# Tuning an antibody against a NUMOD4 domain-containing protein

This site posed a problem of mixed chemistry. Its loops were rich in lysine, arginine and asparagine, whose polar groups are costly to pull from water unless they find partners, while neighbouring strands offered aromatic and aliphatic side chains. An antibody Fv had to accommodate both.

The target was a NUMOD4 domain-containing protein from *Clostridium botulinum*, possibly just one domain of it: MNEIWKEIDGFRNIYYISNLGRVLSFKKIKNGKVMQGTIDKDGYMQVGLTNKKGKKFKKKIHRLVTKVFIPNPNNLPQVNHIDGNKLNNNINNL

The starting heavy and light variable domains were: VH: EVQLVQSGAEVKKPGESLKISCQAFGYTFTDYDIEWIRQMPGQGLEWIGLIKLRISGTNYNENFKGQATLSADKSSSTAYLQWSSLKASDTAMYFCAREIDGEERNDALAYWGQGTMVTVSS VL: DVVMTQTPLSLPVTPGEPASISCTSGQSLLDSDGDTELHWYLQKPGQSPKLLIYKASNRASGVPDRFSGSGSGTDFTLKISRVEAEDVGVYFCSQTLYDPETFGQGTKLEIK

All structures and outcomes here came from computational prediction of the interface, not from experiment. Numbering runs sequentially along each chain. Each trial modified the incumbent, the best design so far, and was compared with it.

Initially, heavy CDR-H2 lay against target Trp5, Tyr16 and Phe26, and CDR-H3 ran along target Lys27 to Lys30. The light chain reached target Arg12, Lys27 and Lys52.

## Trial 1: heavy Leu50 to Gln, Lys52 to His and Arg105 to Asp

Predicted binding was far weaker, and the complex could not be modelled reliably. Heavy Leu50 had rested against target Asn13, to which heavy Lys52 hydrogen-bonded. Heavy Arg105 had bonded to the backbone of target Asn13, Phe26 and Lys28. Aspartate's short side chain cannot donate such bonds, but any of the three substitutions could have contributed.

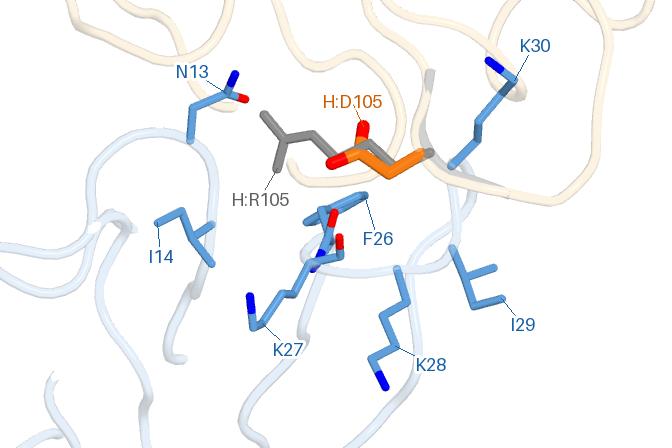
Heavy Arg105 (gray) to Asp (orange), overlaid on the earlier pose, with target residues including Asn13, Phe26 and Lys28 in blue. Each close-up shows one of several predicted models, with close polar atoms joined by dashes; the text follows the consensus of the predictions, so the two can differ.

## Trial 2: heavy Ile55 to Pro and light Leu97 to Ser

This pair was far less likely to bind, by the model, and gave no dependable pose. Heavy Ile55 had nestled against target Trp5, Tyr16 and Phe26, and light Leu97 against target Lys52. Proline may have distorted CDR-H2, while serine offered less nonpolar surface.

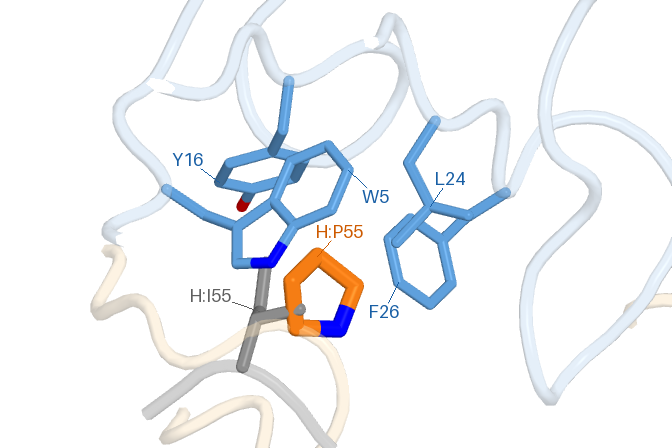
Heavy Ile55 to Pro, overlaid on the earlier pose, beside target Trp5, Tyr16 and Phe26.

## Trial 3: heavy Ile55 to Met and Arg105 to Lys, light Ser32 to Val

These substitutions were expected to reduce affinity sharply, and the binder's placement became uncertain. Valine lacked the hydroxyl that linked light Ser32 to target Lys27, and methionine was longer and more flexible than isoleucine. Lysine kept arginine's charge but not its broad, multi-donor guanidinium group. Their individual effects were unresolved.

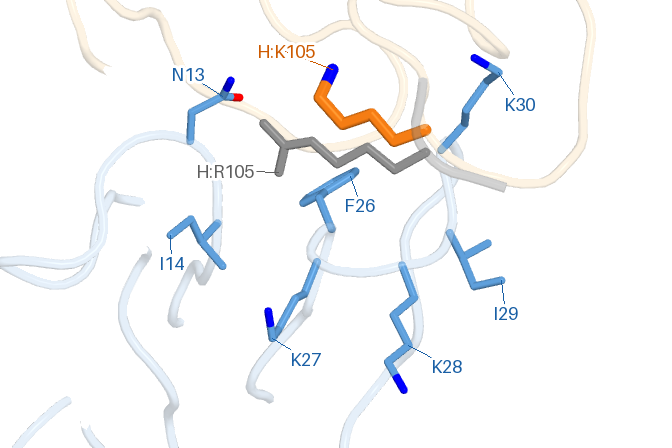
Heavy Arg105 to Lys, overlaid on the earlier pose, near target Asn13, Phe26 and Lys28.

## Trial 4: heavy Ile55 to Val

Predicted binding was stronger, and this design became the incumbent. Valine retained the contacts with target Trp5, Tyr16 and Phe26. Heavy Arg54 gained packing against target Leu24 and Phe26, and heavy Lys52 against target Asn13, although target Arg12 lost its bonds to heavy Asn59 and Glu62. Removing one carbon perhaps let the loop settle closer.

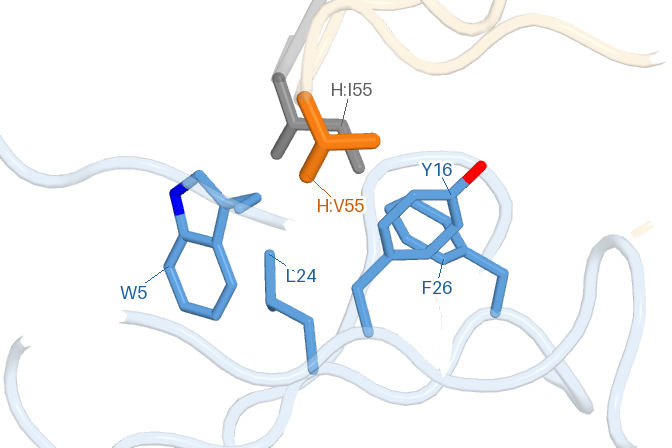
Heavy Ile55 to Val among target Trp5, Tyr16, Leu24 and Phe26.

## Trial 5: heavy Asn59 to Phe and Arg105 to Gln

The model made binding much less likely and found no trustworthy arrangement. Heavy Asn59 had been hydrogen-bonding to target Glu7, which phenylalanine could not do. Glutamine at 105 was shorter than arginine and had fewer donors for the target backbone. Either loss might have mattered.

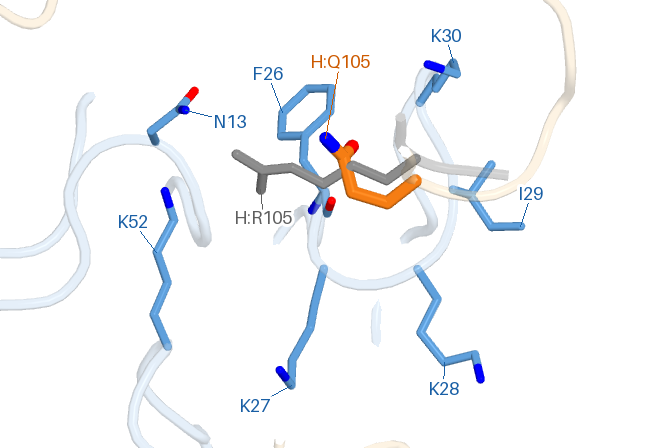
Heavy Arg105 to Gln near target Asn13, Phe26 and Lys28.

## Trial 6: heavy Asp31 to Tyr, light Asp33 to Tyr and Leu97 to Tyr

The three tyrosines weakened predicted binding. Plain packing replaced both heavy Asp31's hydrogen bond to target Asn31 and light Asp33's salt bridge to target Lys27. Heavy Arg105 also lost its bond to the target Asn13 backbone. Light Tyr97 gained hydrogen bonds with target Lys52, apparently too little compensation.

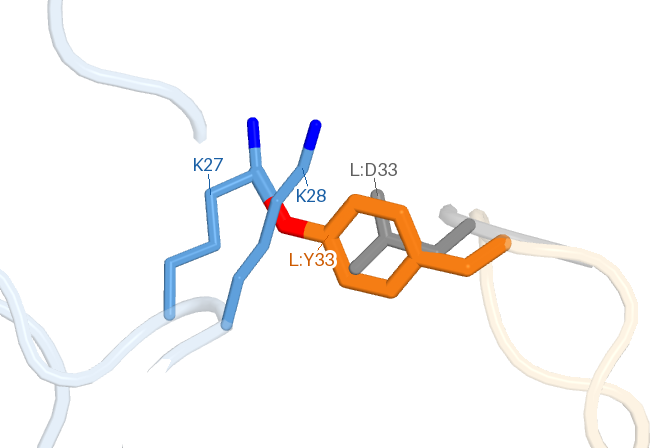
Light Asp33 to Tyr beside target Lys27 and Lys28.

## Trial 7: heavy Glu103 to Lys

Predicted binding was essentially unchanged, so the incumbent stayed. This position bonded to target Lys30 backbone to backbone, and lysine preserved that link. A contact made through the main chain plausibly explained why even a charge reversal was tolerated.

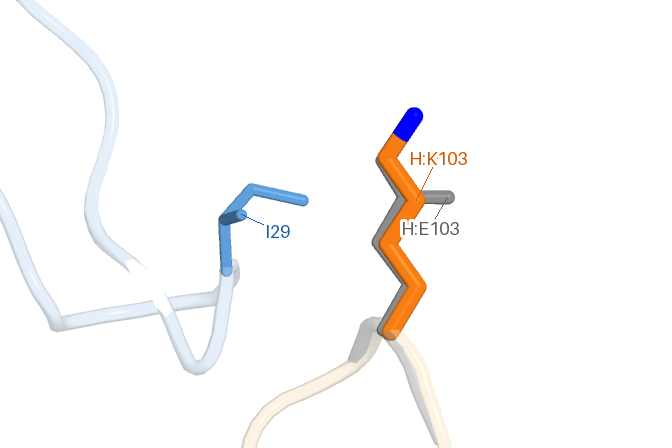
Heavy Glu103 to Lys near target Ile29.

## Trial 8: heavy Gly102 to Ala and Asn106 to Arg

A steep drop in affinity was expected, with no reliable pose. Heavy Gly102 had only grazed target Lys30, while the heavy Asn106 backbone hydrogen-bonded to it. Losing glycine's flexibility might have reshaped CDR-H3, or arginine might have repelled the lysine; the contacts could not decide between these.

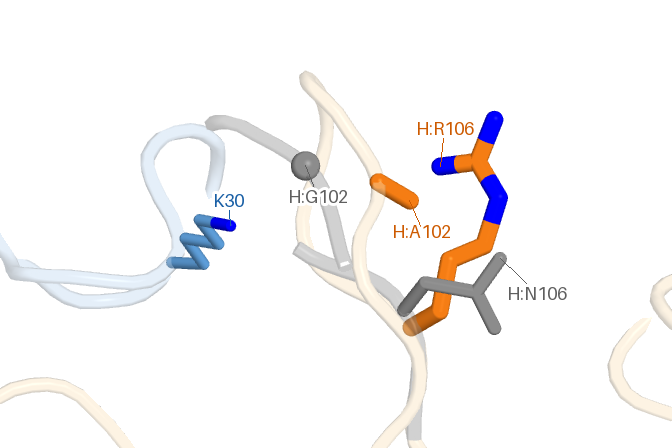
Heavy Asn106 to Arg and Gly102 to Ala around target Lys30.

## Trial 9: heavy Arg54 to Gln and Gly57 to Leu

The variant was about as likely to bind, by the model, and was not kept. Heavy Gln54 gave up arginine's contact with target Leu24 but hydrogen-bonded to target Asn31 and the Lys30 backbone. Heavy Leu57 reached target Trp5, Lys6 and Tyr16, where glycine had merely brushed Tyr16. Extra contact brought no evident net gain.

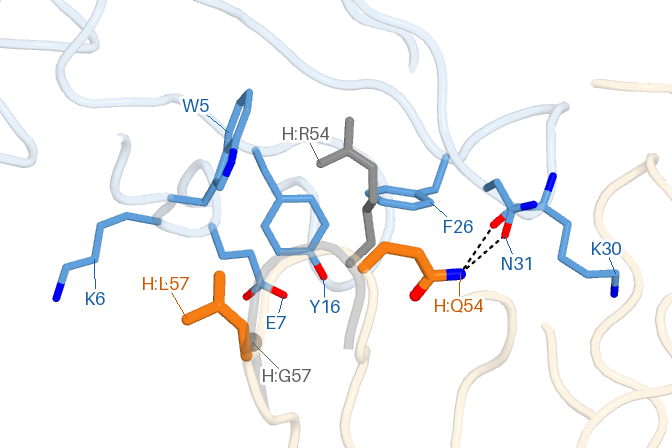
Heavy Arg54 to Gln and Gly57 to Leu with target Trp5, Tyr16, Phe26 and Asn31.

## Trial 10: heavy Leu50 to Lys and Arg105 to Ile

Predicted binding became much weaker. Heavy Ile105 lay along target Phe26 to Lys30 and kept the main-chain bond to Lys28, but lost arginine's bonds to the Asn13 and Phe26 backbone. Heavy Lys50 scarcely reached target Asn13, and heavy Lys52 stopped hydrogen-bonding to it. Broader nonpolar packing seemingly could not replace this polar network.

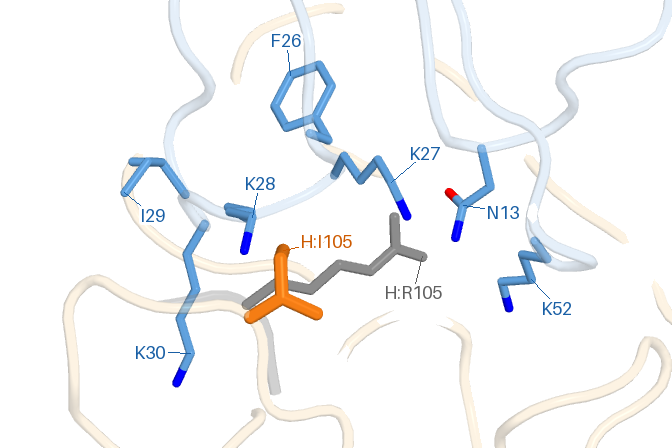
Heavy Arg105 to Ile alongside target Asn13 and Phe26 through Lys30.

## Trial 11: heavy Asp31 to Asn and Gly57 to Ser, light Leu97 to Phe

Together these were expected to enhance affinity, and all three entered the incumbent. Light Phe97 lay against target Lys52, which leucine had hardly met, and bonded to it through its own backbone. Heavy Ser57 packed against target Tyr16, while heavy Asn31 lost aspartate's hydrogen bond to target Asn31. An aromatic ring suits lysine's long chain, but no substitution could be credited individually.

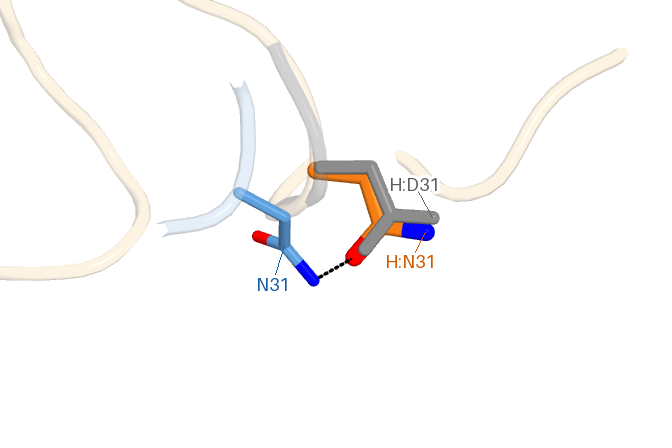
Heavy Asp31 to Asn beside target Asn31.

## Trial 12: heavy Lys52 to Arg

Binding was less likely, by the model. Arginine hydrogen-bonded to target Tyr16 and the Asn13 backbone, but heavy Arg105 lost its bonds to the Asn13 and Phe26 backbone, and light Ser32 released target Lys27. The two arginines probably competed for the same stretch of backbone.

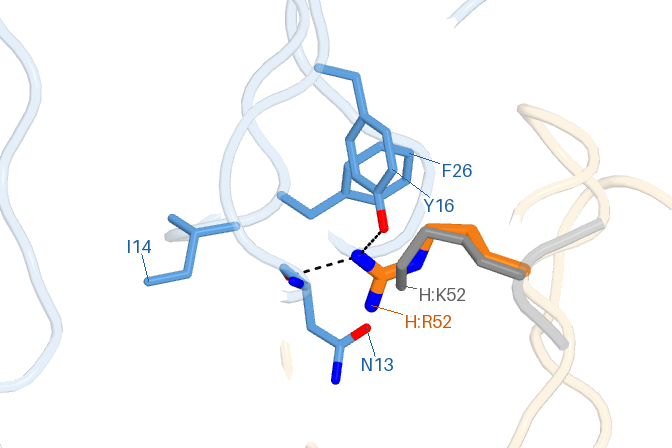
Heavy Lys52 to Arg among target Asn13, Tyr16 and Phe26.

## Trial 13: heavy Asn31 to Asp and Lys52 to Arg, light Asp35 to Asn

This combination was expected to reduce affinity. Heavy Asp31 regained its bond to target Asn31, and light position 35 made no lasting contact either way. With heavy Arg52 present, heavy Arg105 again lost the same backbone bonds, supporting the idea of competition.

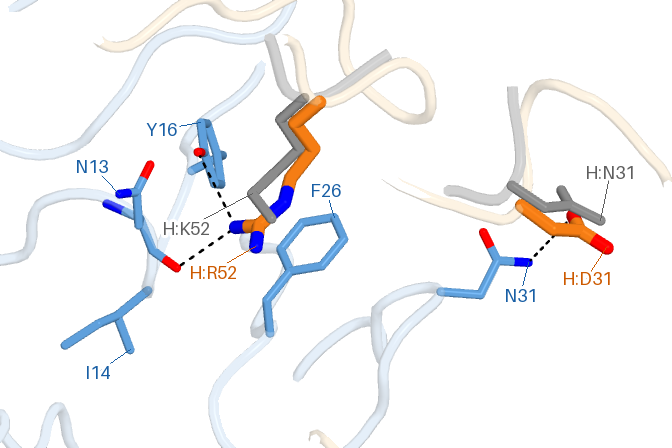
Heavy Lys52 to Arg and Asn31 to Asp with target Asn13, Tyr16, Phe26 and Asn31.

## Trial 14: heavy Glu103 to Lys and light Asp99 to Leu

Stronger binding was predicted, and both substitutions were carried forward. Light Leu99 traded aspartate's salt bridge with target Arg12 for packing against both Arg12 and Asn13. Heavy Asn59 regained its bond to target Arg12, though heavy Glu99 lost its salt bridge to target Lys30. Heavy Lys103 kept its backbone bond and had been neutral alone, so leucine was the likelier contributor, although it was never tested separately.

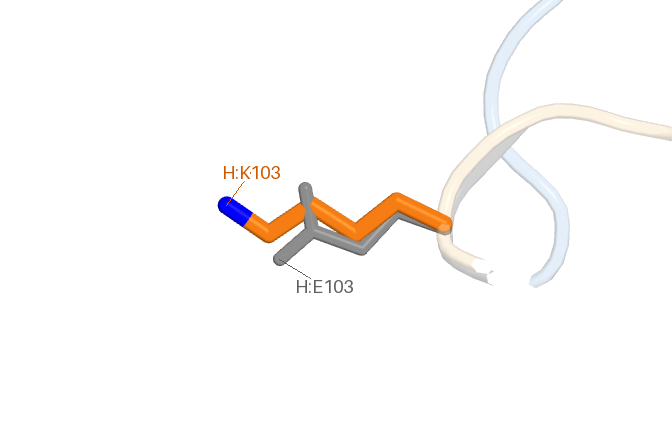
Heavy Glu103 to Lys, with no target residue near enough to draw.

## Trial 15: heavy Leu50 to Val and Gly102 to Arg

Predicted binding weakened greatly. Heavy Val50 lost leucine's slight contact with target Asn13, and heavy Lys52 lost its hydrogen bond there. Heavy Arg102, like glycine, only skimmed target Lys30. Leucine may have helped position heavy Lys52, or CDR-H3 may have needed glycine, but these modest contact changes did not fully explain the drop.

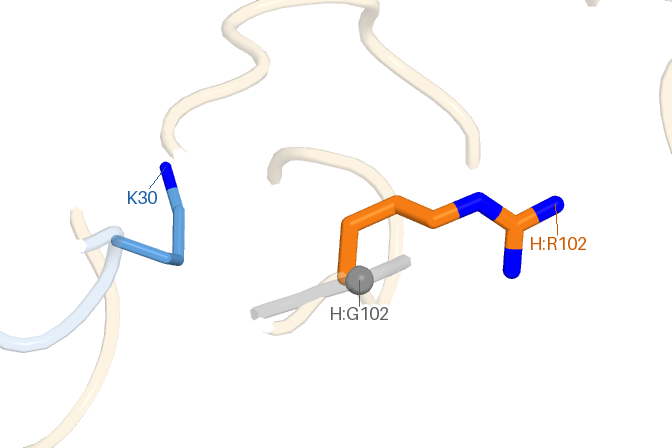
Heavy Gly102 to Arg near target Lys30.

## What this target wants from a binder

The best design came from trial 14 and was predicted to bind far more strongly than the start, with a confidently modelled interface. It carried heavy Asn31, Val55, Ser57 and Lys103, and light Phe97 and Leu99.

Its sequences were: VH: EVQLVQSGAEVKKPGESLKISCQAFGYTFTNYDIEWIRQMPGQGLEWIGLIKLRVSSTNYNENFKGQATLSADKSSSTAYLQWSSLKASDTAMYFCAREIDGKERNDALAYWGQGTMVTVSS VL: DVVMTQTPLSLPVTPGEPASISCTSGQSLLDSDGDTELHWYLQKPGQSPKLLIYKASNRASGVPDRFSGSGSGTDFTLKISRVEAEDVGVYFCSQTFYLPETFGQGTKLEIK

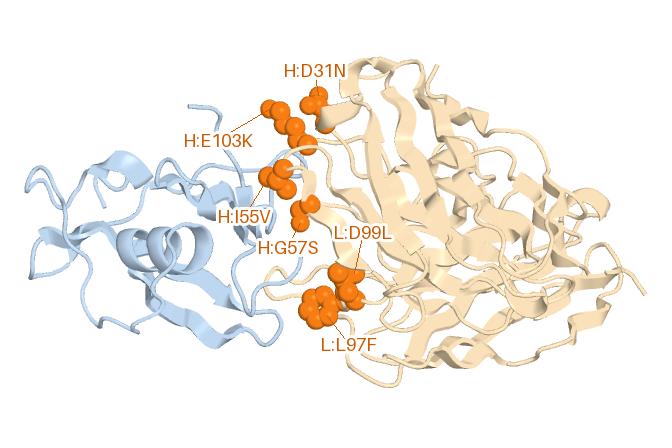
The final complex, with the target pale blue, the binder pale orange and side chains differing from the start as orange spheres.

The predictions favored a polar core: heavy Arg105 bonding to the backbone of target Asn13 and Phe26, with heavy Lys52 bonding to Asn13. They also favored compact, nonpolar heavy Val55 against target Trp5, Tyr16 and Phe26. CDR-H3 held target Lys30 largely through backbone bonds, leaving heavy position 103 tolerant of either charge.

Around that core, the favored design placed polar heavy Asn59 by target Glu7 and Arg12, and light Ser32 and Asp33 by target Lys27 and Lys28. Hydrophobic light Phe97 and Leu99 lay against target Lys52 and Arg12, suggesting that basic residues here could serve as packing surfaces as well as charges.

The predictions argued against arginine at heavy 52. They also discouraged replacing heavy Arg105, Leu50 or Gly102: every such variant had much weaker predicted binding, although each carried other substitutions too.